Engineer: How does an antibody grip a surface crowded with aspartates, whose charges are costly to pull out of water? That is the problem at this site on muconolactone delta-isomerase.

The target is: MEFLVRVDGADVYDLPDDEATALIEKERERGRELMEDGIIQDFWRIPGKPVNIGIWSASDVDALEEALTSLPVWSYADIDVTPLASHPMTE

The starting Fv is: VH: QVQLVQSGAEVKKPGASVKVSCRASGYTFTRHHISWVRQAPGQGLEWMGWIKALHDRRDYSQKLQGRVTMTTDTSTNTVYMELRTLQSDDTAVYYCARLKSGSYSDNEEDKKAVWGQGTTVTVSS VL: DVVMTQSPLSLPVTLGQPASISCRSSQSLLDKFGNQLLNWFQQGPGQSPRRLIYKVVPDHSGVPDRFSGSGSGTDFTLKISRVEAEDVGVYYCMQERQGRYTFGGGTKVEIK

The predicted pose of the binder on its target:
Amino acid sequence: MEFLVRVDGADVYDLPDDEATALIEKERERGRELMEDGIIQDFWRIPGKPVNIGIWSASDVDALEEALTSLPVWSYADIDVTPLASHPMTE
Amino acid sequence: QVQLVQSGAEVKKPGASVKVSCRASGYTFTRHHISWVRQAPGQGLEWMGWIKALHDRRDYSQKLQGRVTMTTDTSTNTVYMELRTLQSDDTAVYYCARLKSGSYSDNEEDKKAVWGQGTTVTVSS
Amino acid sequence: DVVMTQSPLSLPVTLGQPASISCRSSQSLLDKFGNQLLNWFQQGPGQSPRRLIYKVVPDHSGVPDRFSGSGSGTDFTLKISRVEAEDVGVYYCMQERQGRYTFGGGTKVEIK
């Protein structure tokens, strides 16, 4: 199943600068793991904002939740999920 | 429309506690910080701290650490601010305010600042 | 903590003339994204404060265009291009650099 996932990490910057930088580095490392595992299919930054939009693949909503809560920034993130279905034109 | 509506005025004696409520409406309550800001008579604005229901996060000013507690009730979209061990210099108008853009939404209504009407707390012996 | 210094403390103004308020911080308010973390609030007599300027730009489309913010680093200015009678009140700058807020001491604007 595919999901449109918007991760708004603005609250990370409530942390002191060095703690925020360290957390972001861990986030990027976990993000690369999720991409390698095929969970994150595509991923983009909204320019000039600490907001990412991506296409995530998971077997069900519980698997998606586990992947999302594994993000180092989880406790600071405002996450929106939109489930996606197949479009007749792309089958 | 976004609104913050606070509880009524309070008169307290030194050593007591006060608990002020702030009920939010017109926006997604859990996704925004609510700050408390106080103003002593004839004085400027003083930030006390903020609370965000999402992930149960809070931060207090160093001056008030240990005396202030902020809580939320998500069933009523209400924030509570409790200040303990009141002294005469805690006499002030207490405001709740949504000041931080907690989301990089393009929605102007989610970005703009909103203030409650203020709650007068008088501490007198 | 970041210390905020406003000047002047009192600003008598003439209707229709420009006015300017200064705010200085003890540390740079520039973040890693290029934002200047400096806000301006206005408080009319007997009223709750309202934000005019968020991160050096107008807070929302309802803020009158006679108000503008400028500055960077440690030095910031709020300008009123043409003062109106409704502009009387106290103006506060506020920094948000460390996830913790500090207000300036305020500037009282009065009509001469």

Analyst: All structures and outcomes here are computed, not measured. Numbering runs sequentially along each chain, without an antibody scheme. Binder residues are marked heavy or light, and the rest belong to the target.

Engineer: Heavy Lys100 forms a salt bridge with target Asp14. What does heavy p.Lys100Arg do?

Analyst: It is predicted to strengthen binding and is kept. The arginine bridges both Asp11 and Asp14, probably because its broad guanidinium can span neighbouring carboxylates on the helix. Heavy His33 and heavy Trp50 lose contact with Asp14.

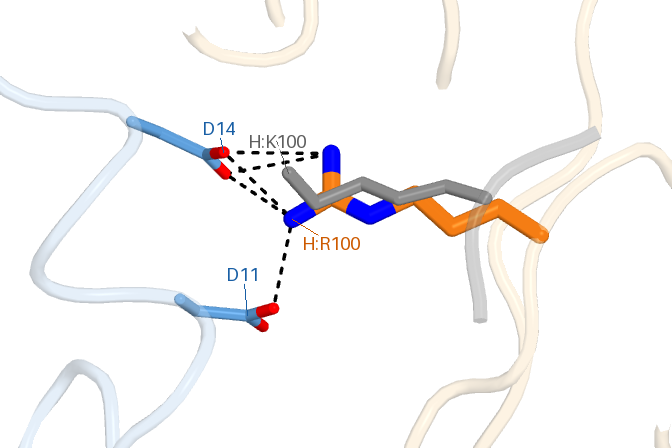
Heavy p.Lys100Arg beside Asp11 and Asp14, with the old side chain gray, the new one orange and target residues blue. Throughout, dashed lines are the polar contacts of just the one model drawn; the discussion ignores those that don't recur across predictions.

Engineer: What about heavy p.Gly102Arg + light p.Glu96Asp + light p.Gln98His? The glycine grazes Asp78, the glutamate has no stable contact, and the glutamine touches Asp14 and hydrogen-bonds to the Leu15 backbone.

Analyst: This mutant comes out ahead in the prediction, becoming the best design so far. Heavy Arg102 rests against Tyr13 and pairs with Asp14, which heavy His33 and heavy Trp50 also regain. Neither new light residue holds the target, so the arginine is a plausible contributor, though it isn't isolated.

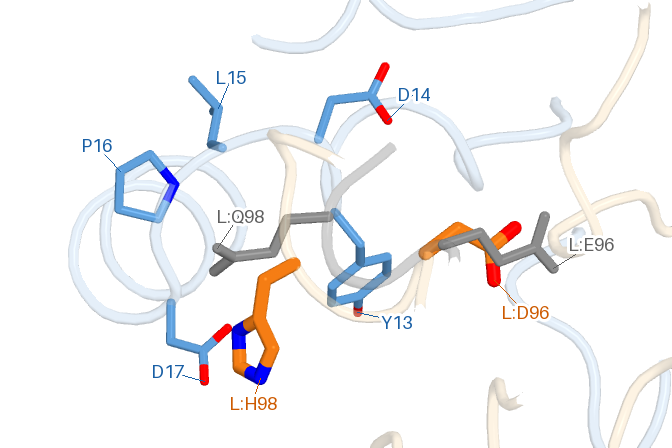
Light p.Gln98His + light p.Glu96Asp, with target residues Tyr13 through Asp17.

Engineer: Take heavy p.Arg31Lys + heavy p.His33Arg + heavy p.Ser103Gly. The original arginine binds Asp80 and the Ile79 backbone, the histidine hydrogen-bonds to Asp14, and the serine has no lasting partner.

Analyst: Predicted binding is reduced. Heavy Lys31 pairs with Asp78 and Asp80, and heavy Arg33 with Asp11 and Asp14, but heavy Lys52 loses Asp78 and heavy Arg57 loses its bridge to Asp14. The new cations may be competing for carboxylates that already have partners.

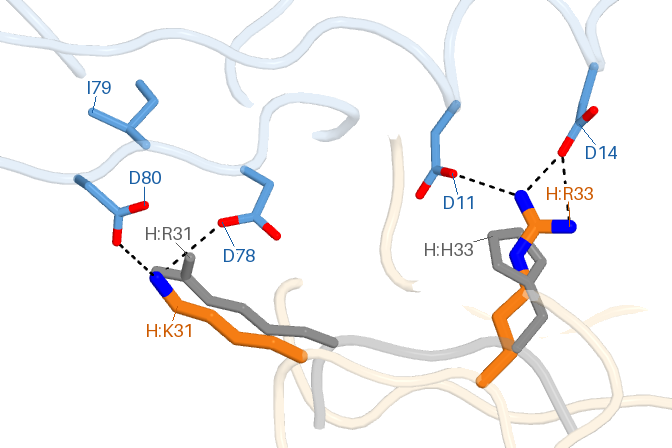
Heavy p.Arg31Lys + heavy p.His33Arg, with target Asp11, Asp14, Asp78 and Asp80.

Engineer: And heavy p.Leu54Asn + heavy p.Leu99Ile? Heavy Leu54 lies against Asp78, while heavy Leu99 makes no consistent contact.

Analyst: The modelled interaction gets stronger, and both mutations carry forward. Heavy Asn54 hydrogen-bonds to Asp78, and an amide probably suits that carboxylate better than a hydrocarbon does. Heavy Arg102 trades its Asp14 bridge for a hydrogen bond to the Tyr13 backbone. Heavy Ile99 stays off the target, but could help indirectly.

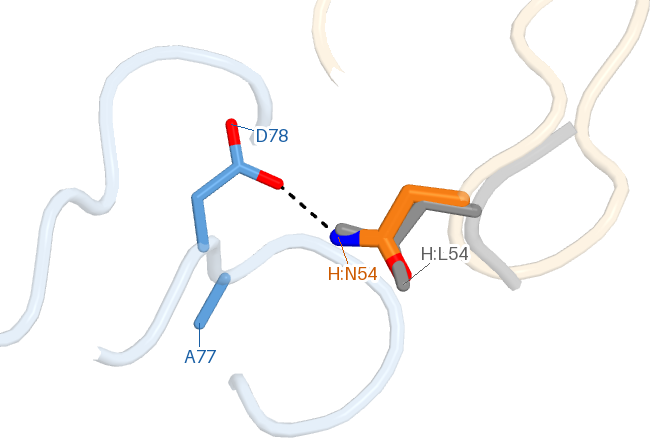
Heavy p.Leu54Asn beside target Ala77 and Asp78.

Engineer: How does heavy p.Trp50Arg + heavy p.Arg102Leu + heavy p.Tyr104Trp fare? Beforehand, the tryptophan leans on Asp14, the arginine holds Tyr13, and the tyrosine nestles against Ala10, Lys49 and Pro50.

Analyst: It underperforms badly in silico. No reliable bound arrangement emerges, so contacts cannot tell us which mutation is responsible.

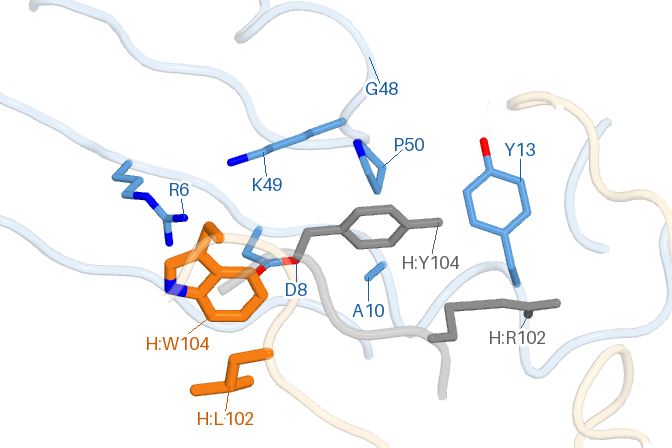
Heavy p.Tyr104Trp + heavy p.Arg102Leu overlaid on the earlier pose, near target Ala10, Tyr13, Lys49 and Pro50.

Engineer: Heavy His55 hydrogen-bonds to the backbone of Trp74 and Ala77 and sits against Trp74 and Ser75. What happens with heavy p.His55Ile?

Analyst: Predicted binding drops sharply. Isoleucine only brushes Ser75, and heavy Asn54 loses its bond to Asp78. The likely cause is that a hydrocarbon side chain cannot hydrogen-bond to this loop's backbone.

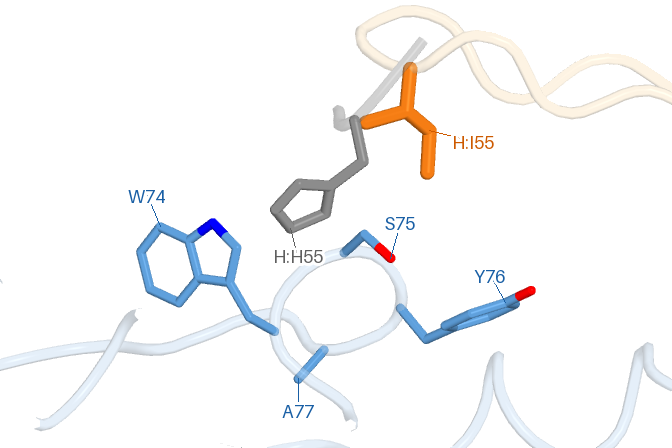
Heavy p.His55Ile at the target loop from Trp74 to Ala77.

Engineer: And heavy p.His55Lys, replacing the same loop-binding histidine?

Analyst: It comes out behind the best design so far in the prediction. Lysine keeps the Trp74 backbone bond and the Ser75 contact, but misses Ala77 and the packing against Trp74. A flexible donor seems to replace only part of what the ring supplies.

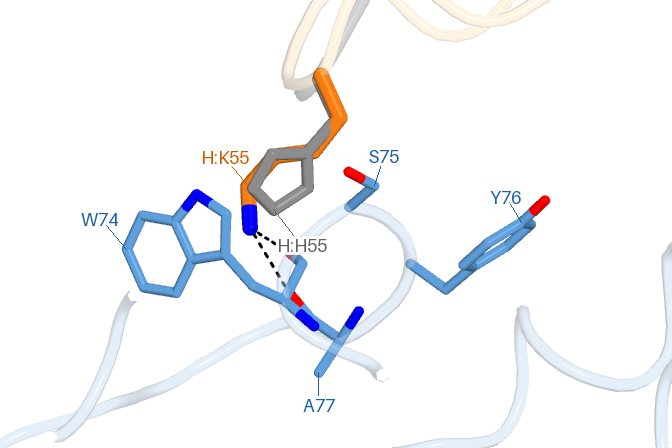
Heavy p.His55Lys with target Trp74, Ser75, Tyr76 and Ala77.

Engineer: Consider heavy p.Arg100Gln + light p.Phe33Gln + light p.Arg97Ser. Heavy Arg100 bridges Asp11 and Asp14, light Phe33 covers Tyr13 and Gly48 through Pro50, and light Arg97 pairs with Asp17.

Analyst: The modelled interaction gets much weaker. Those salt bridges vanish, and light Gln33 keeps the loop but loses Tyr13. Removing positive charge opposite the acidic helix probably hurts, though the lost ring may share the blame.

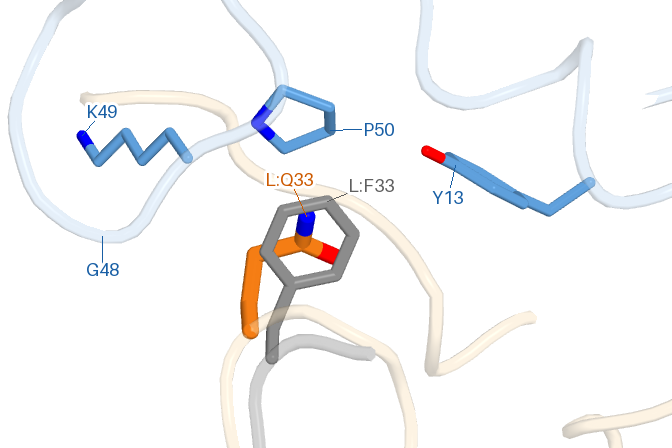
Light p.Phe33Gln with target Tyr13, Gly48, Lys49 and Pro50.

Engineer: What of heavy p.Arg102Leu + light p.Lys32Asn + light p.Phe33Asp? The arginine and phenylalanine both contact Tyr13, and the lysine skims Tyr13 and Thr21.

Analyst: That combination is predicted to weaken binding greatly. Its placement is too uncertain to read contacts from, but replacing Tyr13's partners while adding a carboxylate near an acidic surface is a plausible cost.

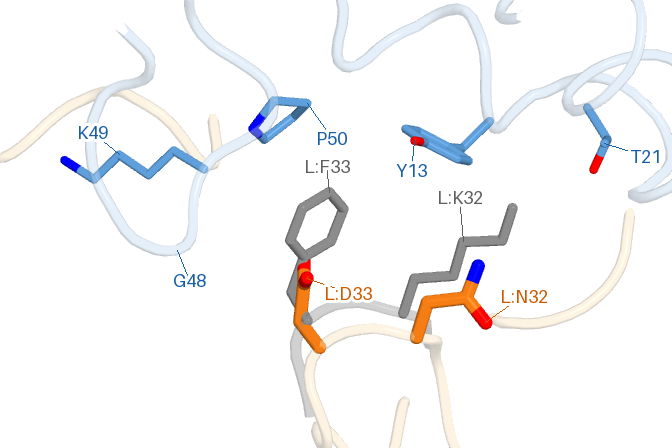
Light p.Phe33Asp + light p.Lys32Asn overlaid on the earlier pose, near target Tyr13, Thr21 and Pro50.

Engineer: Suppose those Tyr13 partners change through heavy p.Arg102Leu + light p.Phe33Ala?

Analyst: The mutant falls far behind in the prediction, again without a trustworthy pose. No acid is added here, which suggests that losing the original side chains is costly in itself. Their shares remain unclear.

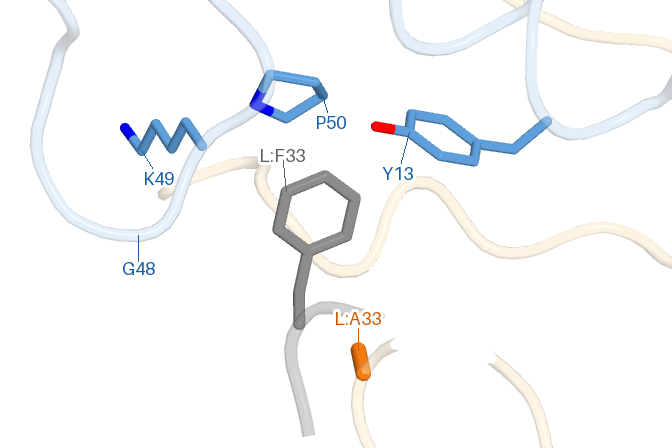
Light p.Phe33Ala with target Tyr13 and Gly48 through Pro50.

Engineer: What does heavy p.Tyr104Arg do alone, where the ring meets Ala10, Lys49 and Pro50?

Analyst: Predicted binding is greatly reduced. Arginine still reaches Lys49 and Pro50 but loses Ala10. This patch probably prefers a ring, and a cation beside Lys49 may be unwelcome despite the site's overall acidity.

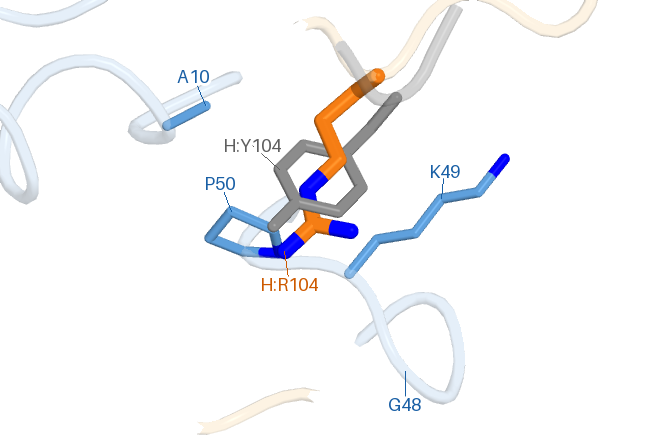
Heavy p.Tyr104Arg with target Ala10, Lys49 and Pro50.

Engineer: And heavy p.Arg102Leu + heavy p.Tyr104Asp + heavy p.Asp106Ser? These positions hold Tyr13, the Ala10 and Pro50 patch, and a salt bridge to Lys49, respectively.

Analyst: It underperforms by a wide margin in silico. Heavy Leu102 and heavy Ser106 disengage, and heavy Asp104 leaves the patch to pair with Arg6, which also sits close to the like charge of heavy Arg31. The new bridge apparently cannot repay the combined losses.

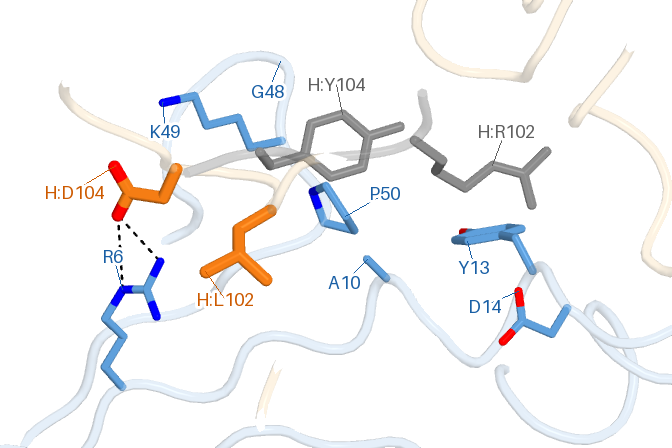
Heavy p.Tyr104Asp + heavy p.Arg102Leu, with target Arg6, Ala10, Tyr13 and Pro50.

Engineer: Heavy Asn54 hydrogen-bonds to Asp78. How does heavy p.Asn54Arg compare?

Analyst: The modelled interaction gets weaker, even though arginine forms a salt bridge with Asp78 and bonds to the Ala77 backbone. The contacts don't explain this. Perhaps a long cation adds little where heavy Lys52 already serves Asp78.

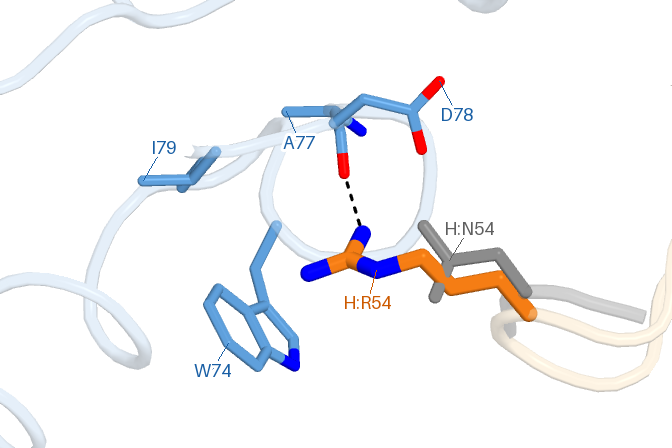
Heavy p.Asn54Arg with target Trp74, Ala77, Asp78 and Ile79.

Engineer: What about heavy p.His55Asn + heavy p.Arg102Leu + light p.Asp96Glu? The histidine grips the Trp74 loop, the arginine holds Tyr13, and the aspartate has no regular target partner.

Analyst: Predicted binding falls steeply, with no dependable complex to inspect. Disturbing separate anchors together may be the reason. Every mutant with heavy p.Arg102Leu fares poorly, but each carries other mutations too.

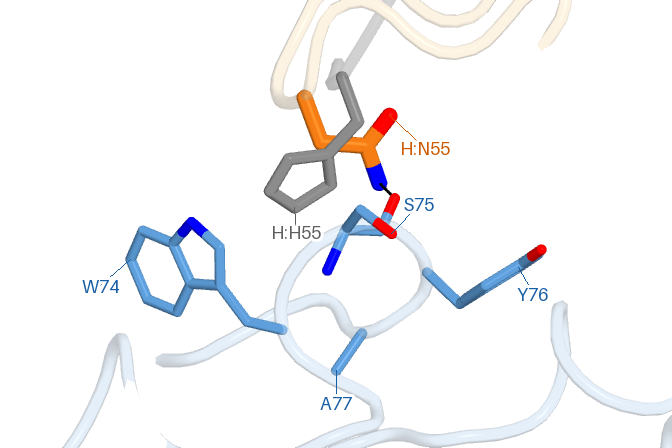
Heavy p.His55Asn beside target Trp74 through Ala77.

Engineer: Heavy His33 hydrogen-bonds to Asp14. What follows from heavy p.His33Tyr?

Analyst: It is predicted to weaken binding severely. Tyrosine bonds to both Asp11 and Asp14, yet heavy Trp50, heavy Lys52 and heavy Arg57 lose their packing against those residues. The larger ring may crowd out its neighbours.

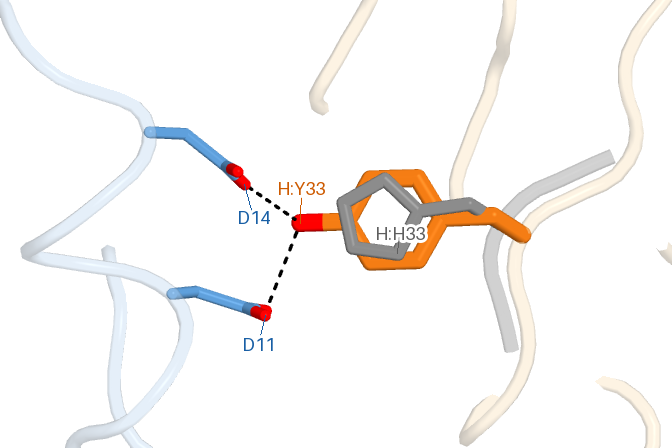
Heavy p.His33Tyr with target Asp11 and Asp14.

Engineer: And heavy p.Asp106Phe, at the aspartate paired with Lys49?

Analyst: It comes out behind in the prediction. Phenylalanine settles against Ile46, a nonpolar contact that seemingly does not compensate for the lost salt bridge.

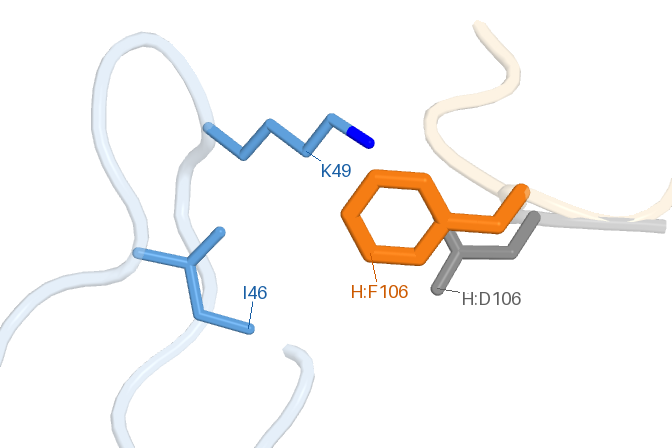
Heavy p.Asp106Phe with target Ile46 and Lys49.

Engineer: Which design is best overall?

Analyst: The one carrying heavy p.Leu54Asn + heavy p.Leu99Ile + heavy p.Lys100Arg + heavy p.Gly102Arg + light p.Glu96Asp + light p.Gln98His. It far outperforms the start in silico, with a confidently predicted interface.

Its sequence is: VH: QVQLVQSGAEVKKPGASVKVSCRASGYTFTRHHISWVRQAPGQGLEWMGWIKANHDRRDYSQKLQGRVTMTTDTSTNTVYMELRTLQSDDTAVYYCARIRSRSYSDNEEDKKAVWGQGTTVTVSS VL: DVVMTQSPLSLPVTLGQPASISCRSSQSLLDKFGNQLLNWFQQGPGQSPRRLIYKVVPDHSGVPDRFSGSGSGTDFTLKISRVEAEDVGVYYCMQDRHGRYTFGGGTKVEIK

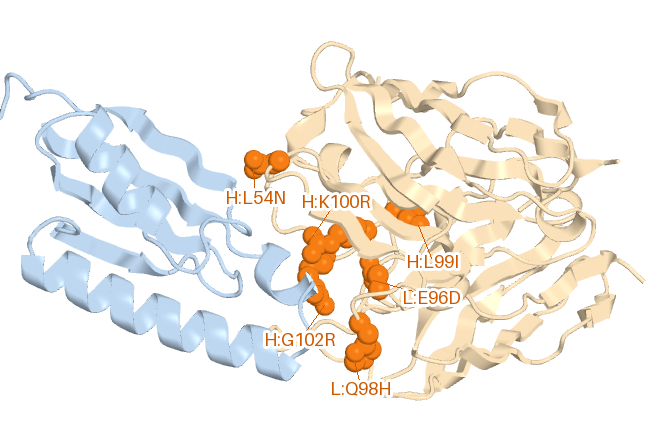
The whole final complex, with the target pale blue, the binder pale orange and side chains that differ from the start as orange spheres.

Engineer: So what does this target want from a binder?

Analyst: The predictions favor well-placed cations: heavy Arg57 and heavy Arg100 at Asp11 and Asp14, heavy Lys52 at Asp11 and Asp78, heavy Arg31 at Asp80, and light Arg97 at Asp17. Among these, only heavy Arg100 is supported by an isolated mutation.

They favor compact hydrogen-bonding side chains nearby: heavy His33 at Asp14, heavy Asn54 at Asp78, and heavy His55 on the Trp74 loop backbone. Around Pro50 they favor the aromatic rings of heavy Tyr104 and light Phe33, with heavy Arg102 against Tyr13 and acidic heavy Asp106 facing Lys49.

They argue against charging the aromatic positions, stripping Tyr13 of its partners, enlarging heavy His33, or making heavy His55 or heavy Asp106 hydrophobic. Extra cations also call for caution, since a new salt bridge to an already paired aspartate can come with weaker predicted binding.